Biochemist: The target is a GIY-YIG nuclease family protein from Pyramidobacter: MPDYYNYILRCADGTLYSGSTVDPHKRLAAHNAGRGGAYTRPRRPVRMIALWQWPDKSAAMSAECRVKRLTREEKLALIAGKISLPEGKRLPSARLPKAERARKNRASAAAENISKG

The starting design is a 94-residue minibinder: SEEEQEALTDALADLSGKFFKAVVARDLKETKKRAEDLIKFIRTQKISNEVLQDYYEDVRNDLDNISQDMPLSPETVKLFNEIKKAILEAMAAN

The two are predicted to dock like this:
């Protein structure tokens, strides 16, 4: 089962953009290359400032819906961690997970981390 | 090849940009035309499922985020959904 991610981008004009993906690293690169979405293309460069991991698509889509209904101030509180998406796992946005192939290559390191957590 | 798939990604971005520009302009006739161009491209080109999956998320996110900026007619929302459906059908056919 692939993992699903929600993310928030900060666009060059300060606009907050929410989206979802199965590969956040590739997705951010695509946005900045002009291959992401038509909404963000004129608002480049973009930075990923929040990232969540979800075990299923339905939960990720539901969470994205909730995020999109938030005011800008509430989105900033969410980014800062003052409110949360309780069904999702917050991840560092500075170091993005790669596609499932890259995850498999890191499986032995992840196995050691799992024994700790 | 990877070069071919990058060219197809660039073409999708261009066609999607024209569609989205028509949506923003509230020009329903142009929006329909650009959606048809997009759907035809998706159906006729040999686009990898990796590119198609990324583009599916682009279309979905564009719809969700533009809907917050401006009201969309039911016809325009339907065109976004038709594009998404074409992407899923192309993935299934690969």
């Amino acid at each position: 089962m692939p993992d699903y991610y929600n993310y928030i981008l900060r666009c060059a004009d300060g606009t907050l953009y929410s989206g979802s993906t199965v590969d956040p690293h590739k997705r951010l690169a695509a946005h900045n290359a002009g291959r992401g979405g038509a909404y963000t293309r004129p608002r480049r460069p973009v930075r990923m400032i929040a990232l969540w991991q979800w075990p299923d698509k339905s939960a990720a889509m539901s969470a994205e819906c909730r995020v999109k209904r938030l005011t800008r101030e509430e989105k900033l509180a969410l980014i800062a961690g003052k409110i949360s998406l309780p069904e999702g796992k917050r991840l560092p946005s500075a170091r993005l997970p790669k596609a499932e192939r890259a995850r498999k290559n890191r499986a032995s390191a992840a196995a050691e981390n799992i024994s700790k957590g | 090849s990877e070069e071919e798939q990058e060219a197809l990604t660039d073409a999708l971005a261009d066609l999607s940009g024209k569609f989205f520009k028509a949506v923003v302009a509230r020009d329903l006739k142009e929006t329909k035309k650009r959606a048809e161009d997009l759907i035809k491209f998706i159906r006729t080109q040999k686009i990898s499922n990796e590119v198609l999956q990324d583009y599916y998320e682009d279309v979905r996110n564009d719809l969700d985020n533009i809907s917050q900026d401006m009201p969309l007619s039911p016809e325009t929302v339907k065109l976004f959904n038709e594009i998404k459906k074409a992407i899923l059908e192309a993935m299934a056919a690969n």

Where do they meet?

Structural biologist: Binder helices 1 and 3 lie against the target's loop from Gly34 to Arg43. Helix 3 also reaches the target's strand residue Tyr17 and its helical Lys26, Arg27, Glu64 and Lys68. Every structure here, and every gain or loss of binding, is computed rather than measured.

Biochemist: With the starting binder as incumbent, is Asp58→Tyr in helix 3 a downgrade?

Structural biologist: Yes, a large predicted downgrade. Asp58 forms a salt bridge with target Arg27 and rests against Gly36 and Gly37. The mutant cannot be placed reliably, so its contacts offer no explanation.

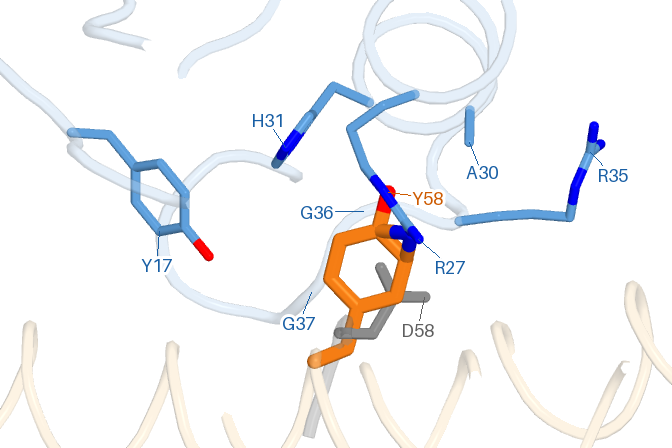
Binder Asp58→Tyr near target Arg27, Gly36 and Gly37, with the old side chain gray, the new one orange and target residues blue. These views use one predicted model apiece and draw its polar contacts as dashes; the text goes by what most predictions agree on, which may be fewer bonds.

Biochemist: Which binds more tightly, the Asp62→Lys mutant or the incumbent?

Structural biologist: The incumbent, by a wide predicted margin. Asp62, on helix 3, hydrogen-bonds to the backbone of target Ala38 and Tyr39. Lysine yields no dependable model, probably because a long cation cannot replace a carboxylate accepting backbone hydrogen bonds.

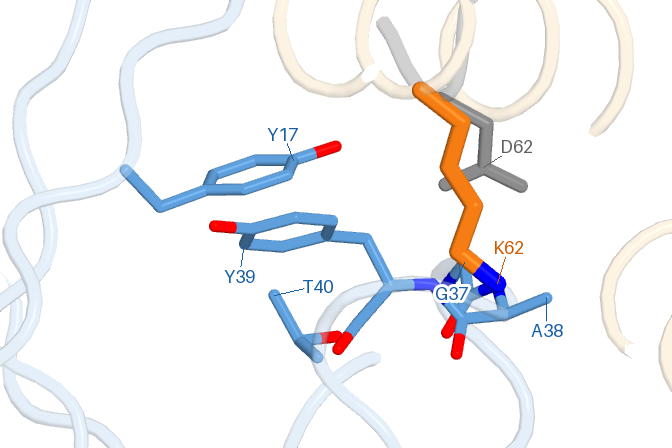
Asp62→Lys laid onto the earlier pose, beside target Gly37, Ala38 and Tyr39.

Biochemist: Is binding preserved, improved or reduced following Ser16→Trp in helix 1?

Structural biologist: Reduced, in the prediction. Serine only grazes target Ala38, while tryptophan lies against it. That added contact does not explain the loss.

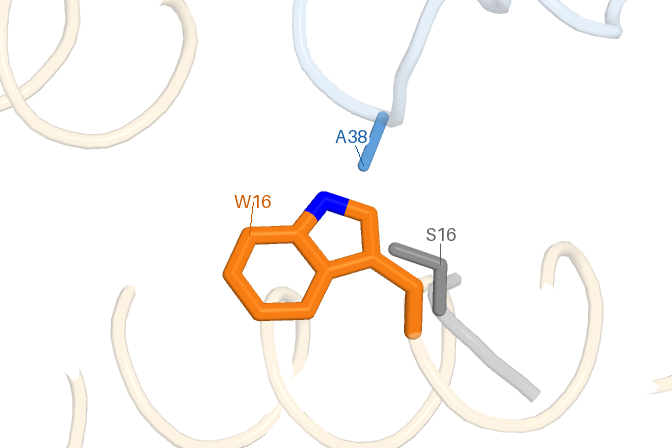
Ser16→Trp beside target Ala38.

Biochemist: Is Asp58→Pro a gain-of-affinity substitution?

Structural biologist: No, predicted affinity falls. Proline still touches target Arg27 and Gly36, and binder Glu57 now meets target Thr21, but the salt bridge and Gly37 contact disappear. Proline may also strain helix 3.

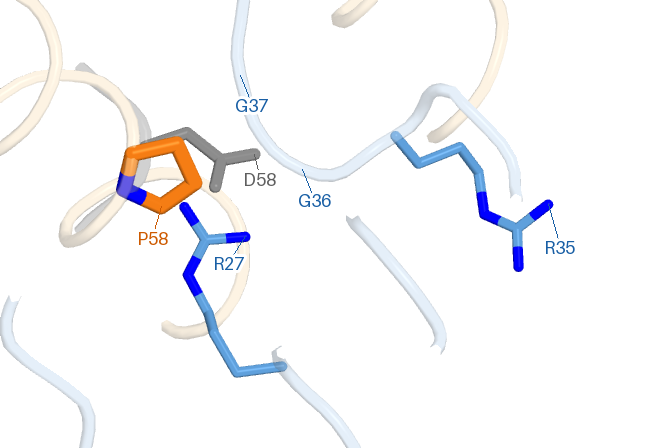
Asp58→Pro with target Arg27, Gly36 and Gly37.

Biochemist: Should Arg60→Glu in helix 3 count as a downgrade?

Structural biologist: No, it is modelled as a lateral move. The salt bridge to target Glu64 goes, and glutamate finds no lasting partner, while binder Gln68 gains a hydrogen bond to target Lys75. The bridge seems dispensable, or its loss is offset.

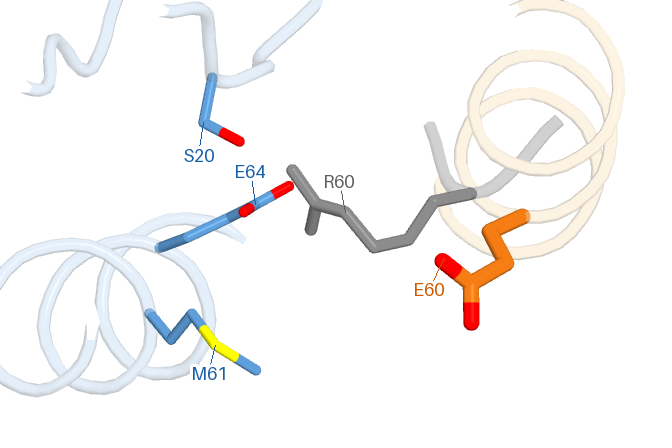
Arg60→Glu near target Ser20, Met61 and Glu64.

Biochemist: Compare Asp14→Lys in helix 1 with the incumbent: which holds tighter?

Structural biologist: Neither; their predictions look equivalent. Both side chains merely brush target Arg41, which may be why reversing the charge matters little.

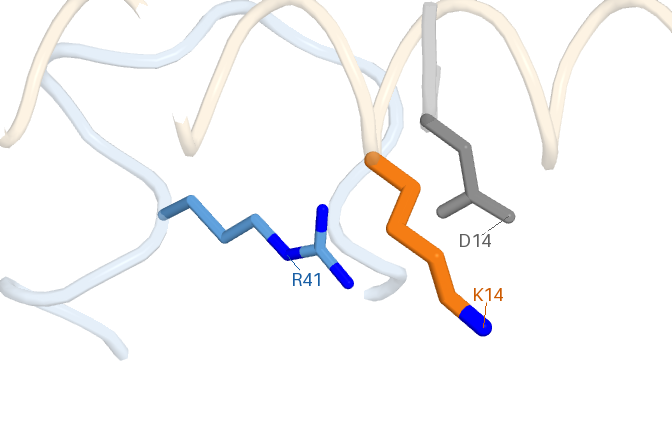
Asp14→Lys beside target Arg41.

Biochemist: Does Asp69→Glu in helix 3 preserve, improve or reduce binding?

Structural biologist: Computed binding is preserved. Glutamate keeps the hydrogen bond and packing with target Tyr39. It adds a salt bridge to target Arg43, and binder Gln68 hydrogen-bonds to target Lys75, without evident net benefit.

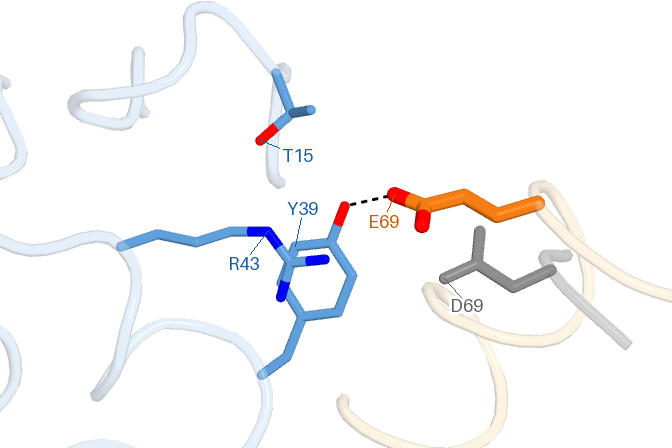
Asp69→Glu with target Tyr39 and Arg43.

Biochemist: Does Asp69→Ala gain affinity?

Structural biologist: No, it is expected to lose affinity. Alanine gives up both the hydrogen bond and the packing with target Tyr39. Since either acid serves, this position appears to favor a carboxylate that reaches the tyrosine.

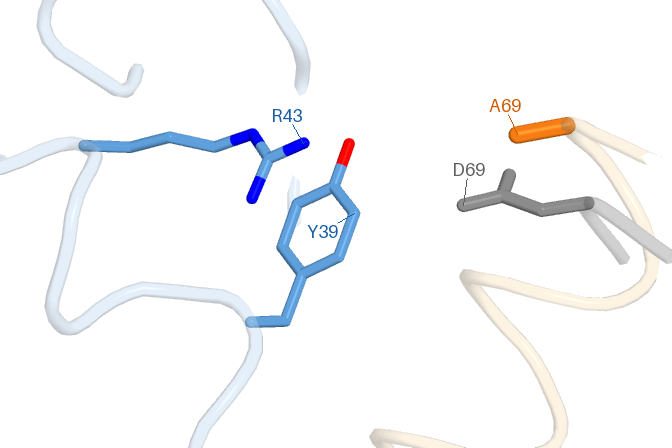
Asp69→Ala with target Tyr39 and Arg43.

Biochemist: Is Asp62→Thr a step down from the incumbent?

Structural biologist: Yes, a steep predicted drop, with no trustworthy placement. Threonine is small and polar, yet apparently cannot reproduce aspartate's hold on the backbone of target Ala38 and Tyr39. With lysine also failing, the carboxylate itself seems important.

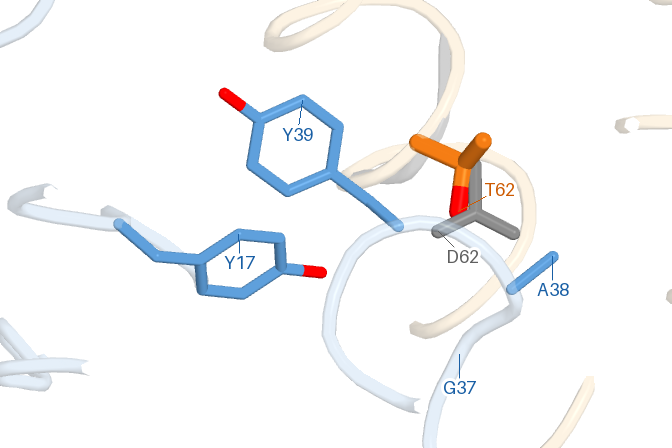
Asp62→Thr laid onto the earlier pose, near target Gly37, Ala38 and Tyr39.

Biochemist: Which is the tighter binder, Asn65→Trp or the incumbent?

Structural biologist: The predictions strongly favor the incumbent. Asn65, on helix 3, nestles against target Tyr17 and Tyr39. The mutant's binding mode is uncertain; an indole is plausibly too large for that space.

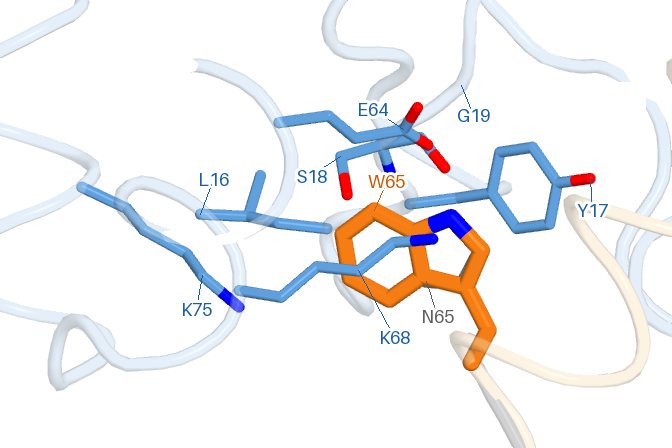
Asn65→Trp laid onto the earlier pose, near target Tyr17, Ser18 and Lys68.

Biochemist: What happens to binding following Tyr55→Arg in helix 3?

Structural biologist: It is predicted to improve, and this mutant becomes the incumbent. Tyrosine had no persistent target contact. Arginine lightly touches target Arg35 and Gly36, and binder Asp58 gains a hydrogen bond to target Gly37's backbone. The helix may sit better against the loop.

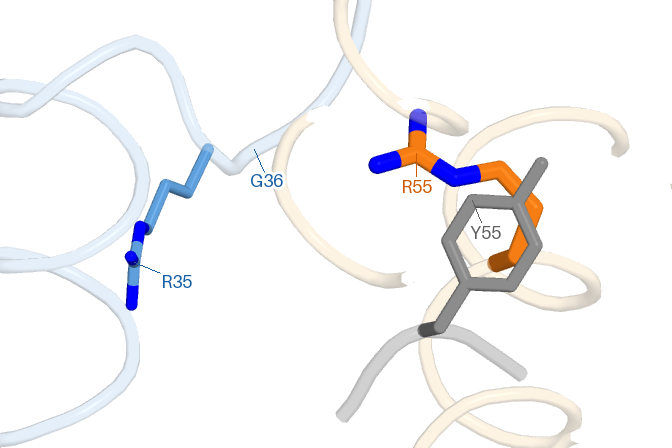
Tyr55→Arg beside target Arg35 and Gly36.

Biochemist: With Arg55 in place, is Asp58→Tyr a gain-of-affinity substitution?

Structural biologist: Yes, modelled affinity improves, and Tyr58 is kept. It exchanges the salt bridge with target Arg27 for a hydrogen bond and packing, and stays against Gly36 and Gly37 without the backbone bond. Binder Glu57 now pairs with target Arg27, and binder Ala13 meets target Arg35. The same substitution fared very badly alongside Tyr55, so its value depends on Arg55, perhaps through how the loop is held.

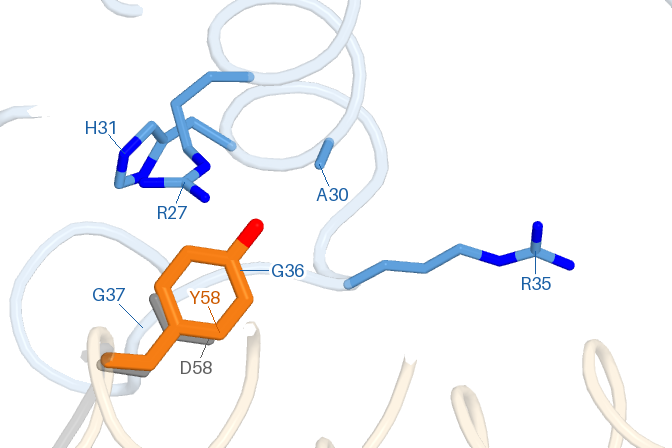
Asp58→Tyr in the Arg55 binder, with target Arg27, His31, Gly36 and Gly37.

Biochemist: Should we consider Gly17→Glu in helix 1 a downgrade?

Structural biologist: No, essentially a sideways move in the prediction, and it is not kept. Glycine skims target Ala38, whereas glutamate forms a salt bridge with target Arg41, and binder Arg60 touches target Met61. The cost of desolvating the charges may cancel the benefit.

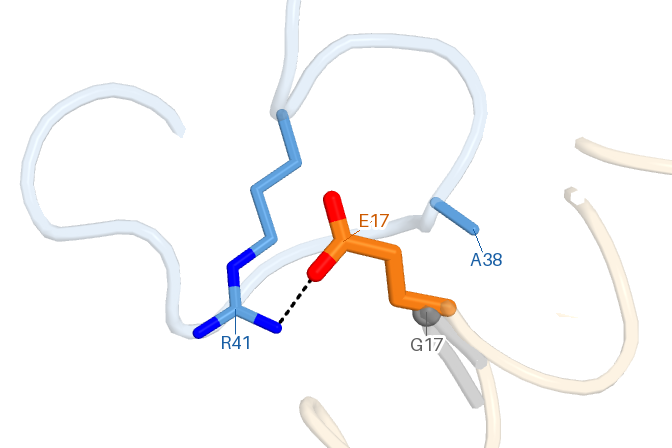
Gly17→Glu near target Ala38 and Arg41.

Biochemist: Between Asn65→Ile and the incumbent, which binds more tightly?

Structural biologist: Neither is predicted to lead, so Asn65 stays. Isoleucine retains contact with target Tyr17 and Tyr39, although binder Asp69 loses its hold on Tyr39. Set beside tryptophan, this suggests size matters more than polarity here.

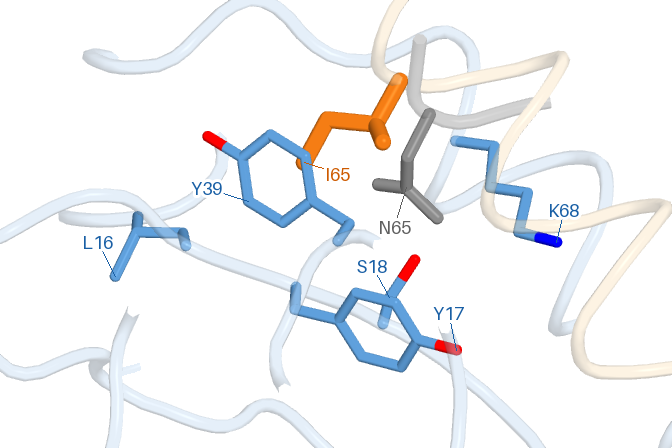
Asn65→Ile with target Tyr17, Ser18 and Tyr39.

Biochemist: Is binding preserved, improved or reduced by Ala13→Tyr in helix 1?

Structural biologist: Greatly reduced, as computed. Tyrosine keeps alanine's contact with target Arg35 and its backbone hydrogen bond to Arg41, adding contact with Gly34 and a bond to Arg35's backbone. However, binder Thr9 leaves target Arg35, and binder Arg55 loses a hydrogen bond to target Gly36's backbone. The ring may disturb its neighbors' fit.

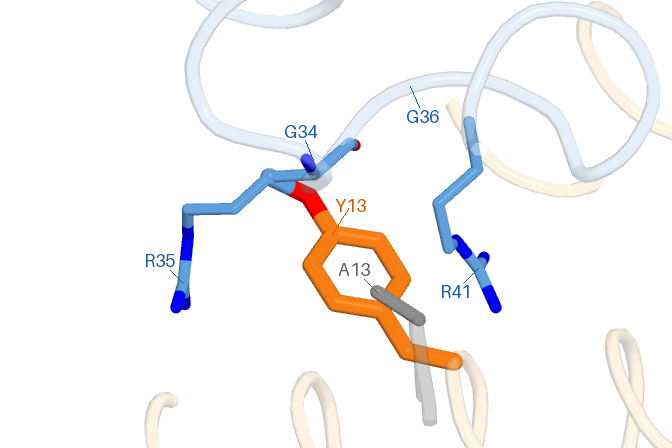
Ala13→Tyr beside target Gly34, Arg35, Gly36 and Arg41.

Biochemist: Does Asn61→Trp in helix 3 raise affinity?

Structural biologist: No, predicted affinity drops sharply. Asn61 lies against target Tyr17 and hydrogen-bonds to both it and Lys68. No convincing complex emerges with tryptophan, which likely crowds this polar spot.

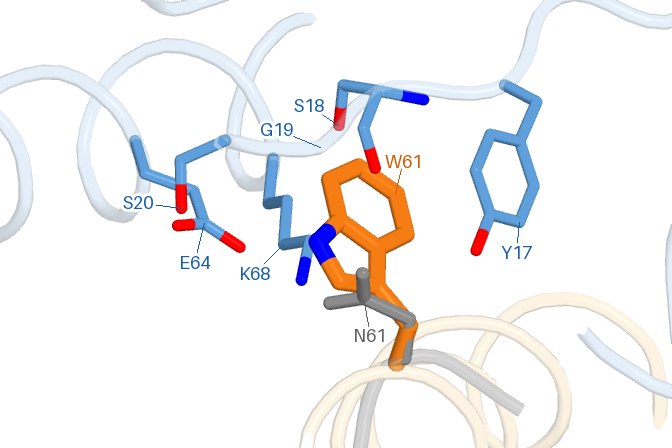
Asn61→Trp laid onto the earlier pose, near target Tyr17, Glu64 and Lys68.

Biochemist: Is Asn61→Asp a downgrade?

Structural biologist: No, a predicted upgrade, and the new incumbent. Aspartate stays against target Tyr17 and trades the hydrogen bonds for a salt bridge with Lys68. Adding that charge pairing without bulk seems to outweigh the nearby negative charge of target Glu64. Binder Arg60 meanwhile gives up its bridge to Glu64 and hydrogen-bonds to target Ser20.

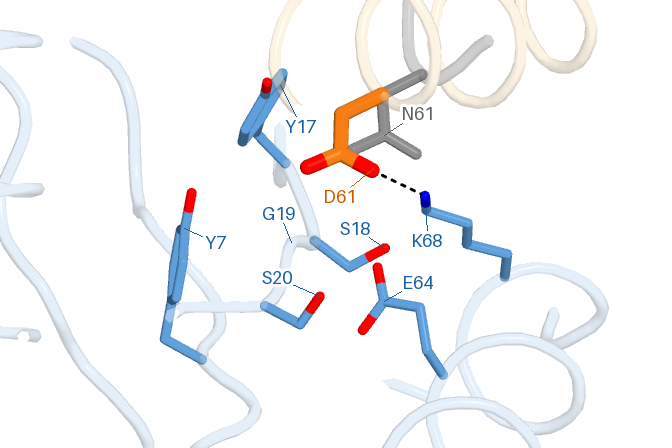
Asn61→Asp with target Tyr17, Ser20, Glu64 and Lys68.

Biochemist: Which design is best overall?

Structural biologist: The one carrying Tyr55→Arg, Asp58→Tyr and Asn61→Asp, predicted to bind far better than the start, with a confidently modelled interface: SEEEQEALTDALADLSGKFFKAVVARDLKETKKRAEDLIKFIRTQKISNEVLQDRYEYVRDDLDNISQDMPLSPETVKLFNEIKKAILEAMAAN

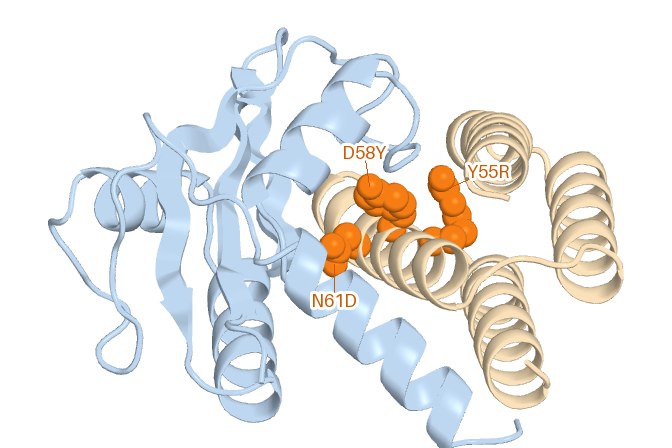
The final complex, with the target pale blue, the binder pale orange and side chains that differ from the start as orange spheres.

Biochemist: What does this target want from a binder?

Structural biologist: The predictions favor a helix 3 that grips the target loop's backbone through Asp62 and Arg55. With that arginine present, they prefer tyrosine at 58, against target Arg27, His31, Gly36 and Gly37. They also favor a short acid at 61 facing target Lys68, a modest side chain at 65 against target Tyr17 and Tyr39, and either acid at 69. On helix 1, small residues suit 13 and 16.

They argue against tryptophan at binder positions 16, 61 or 65, tyrosine at 13, proline at 58, and removing the carboxylate at 62 or 69. An extra salt bridge alone, as at binder positions 17 and 69, need not improve predicted binding.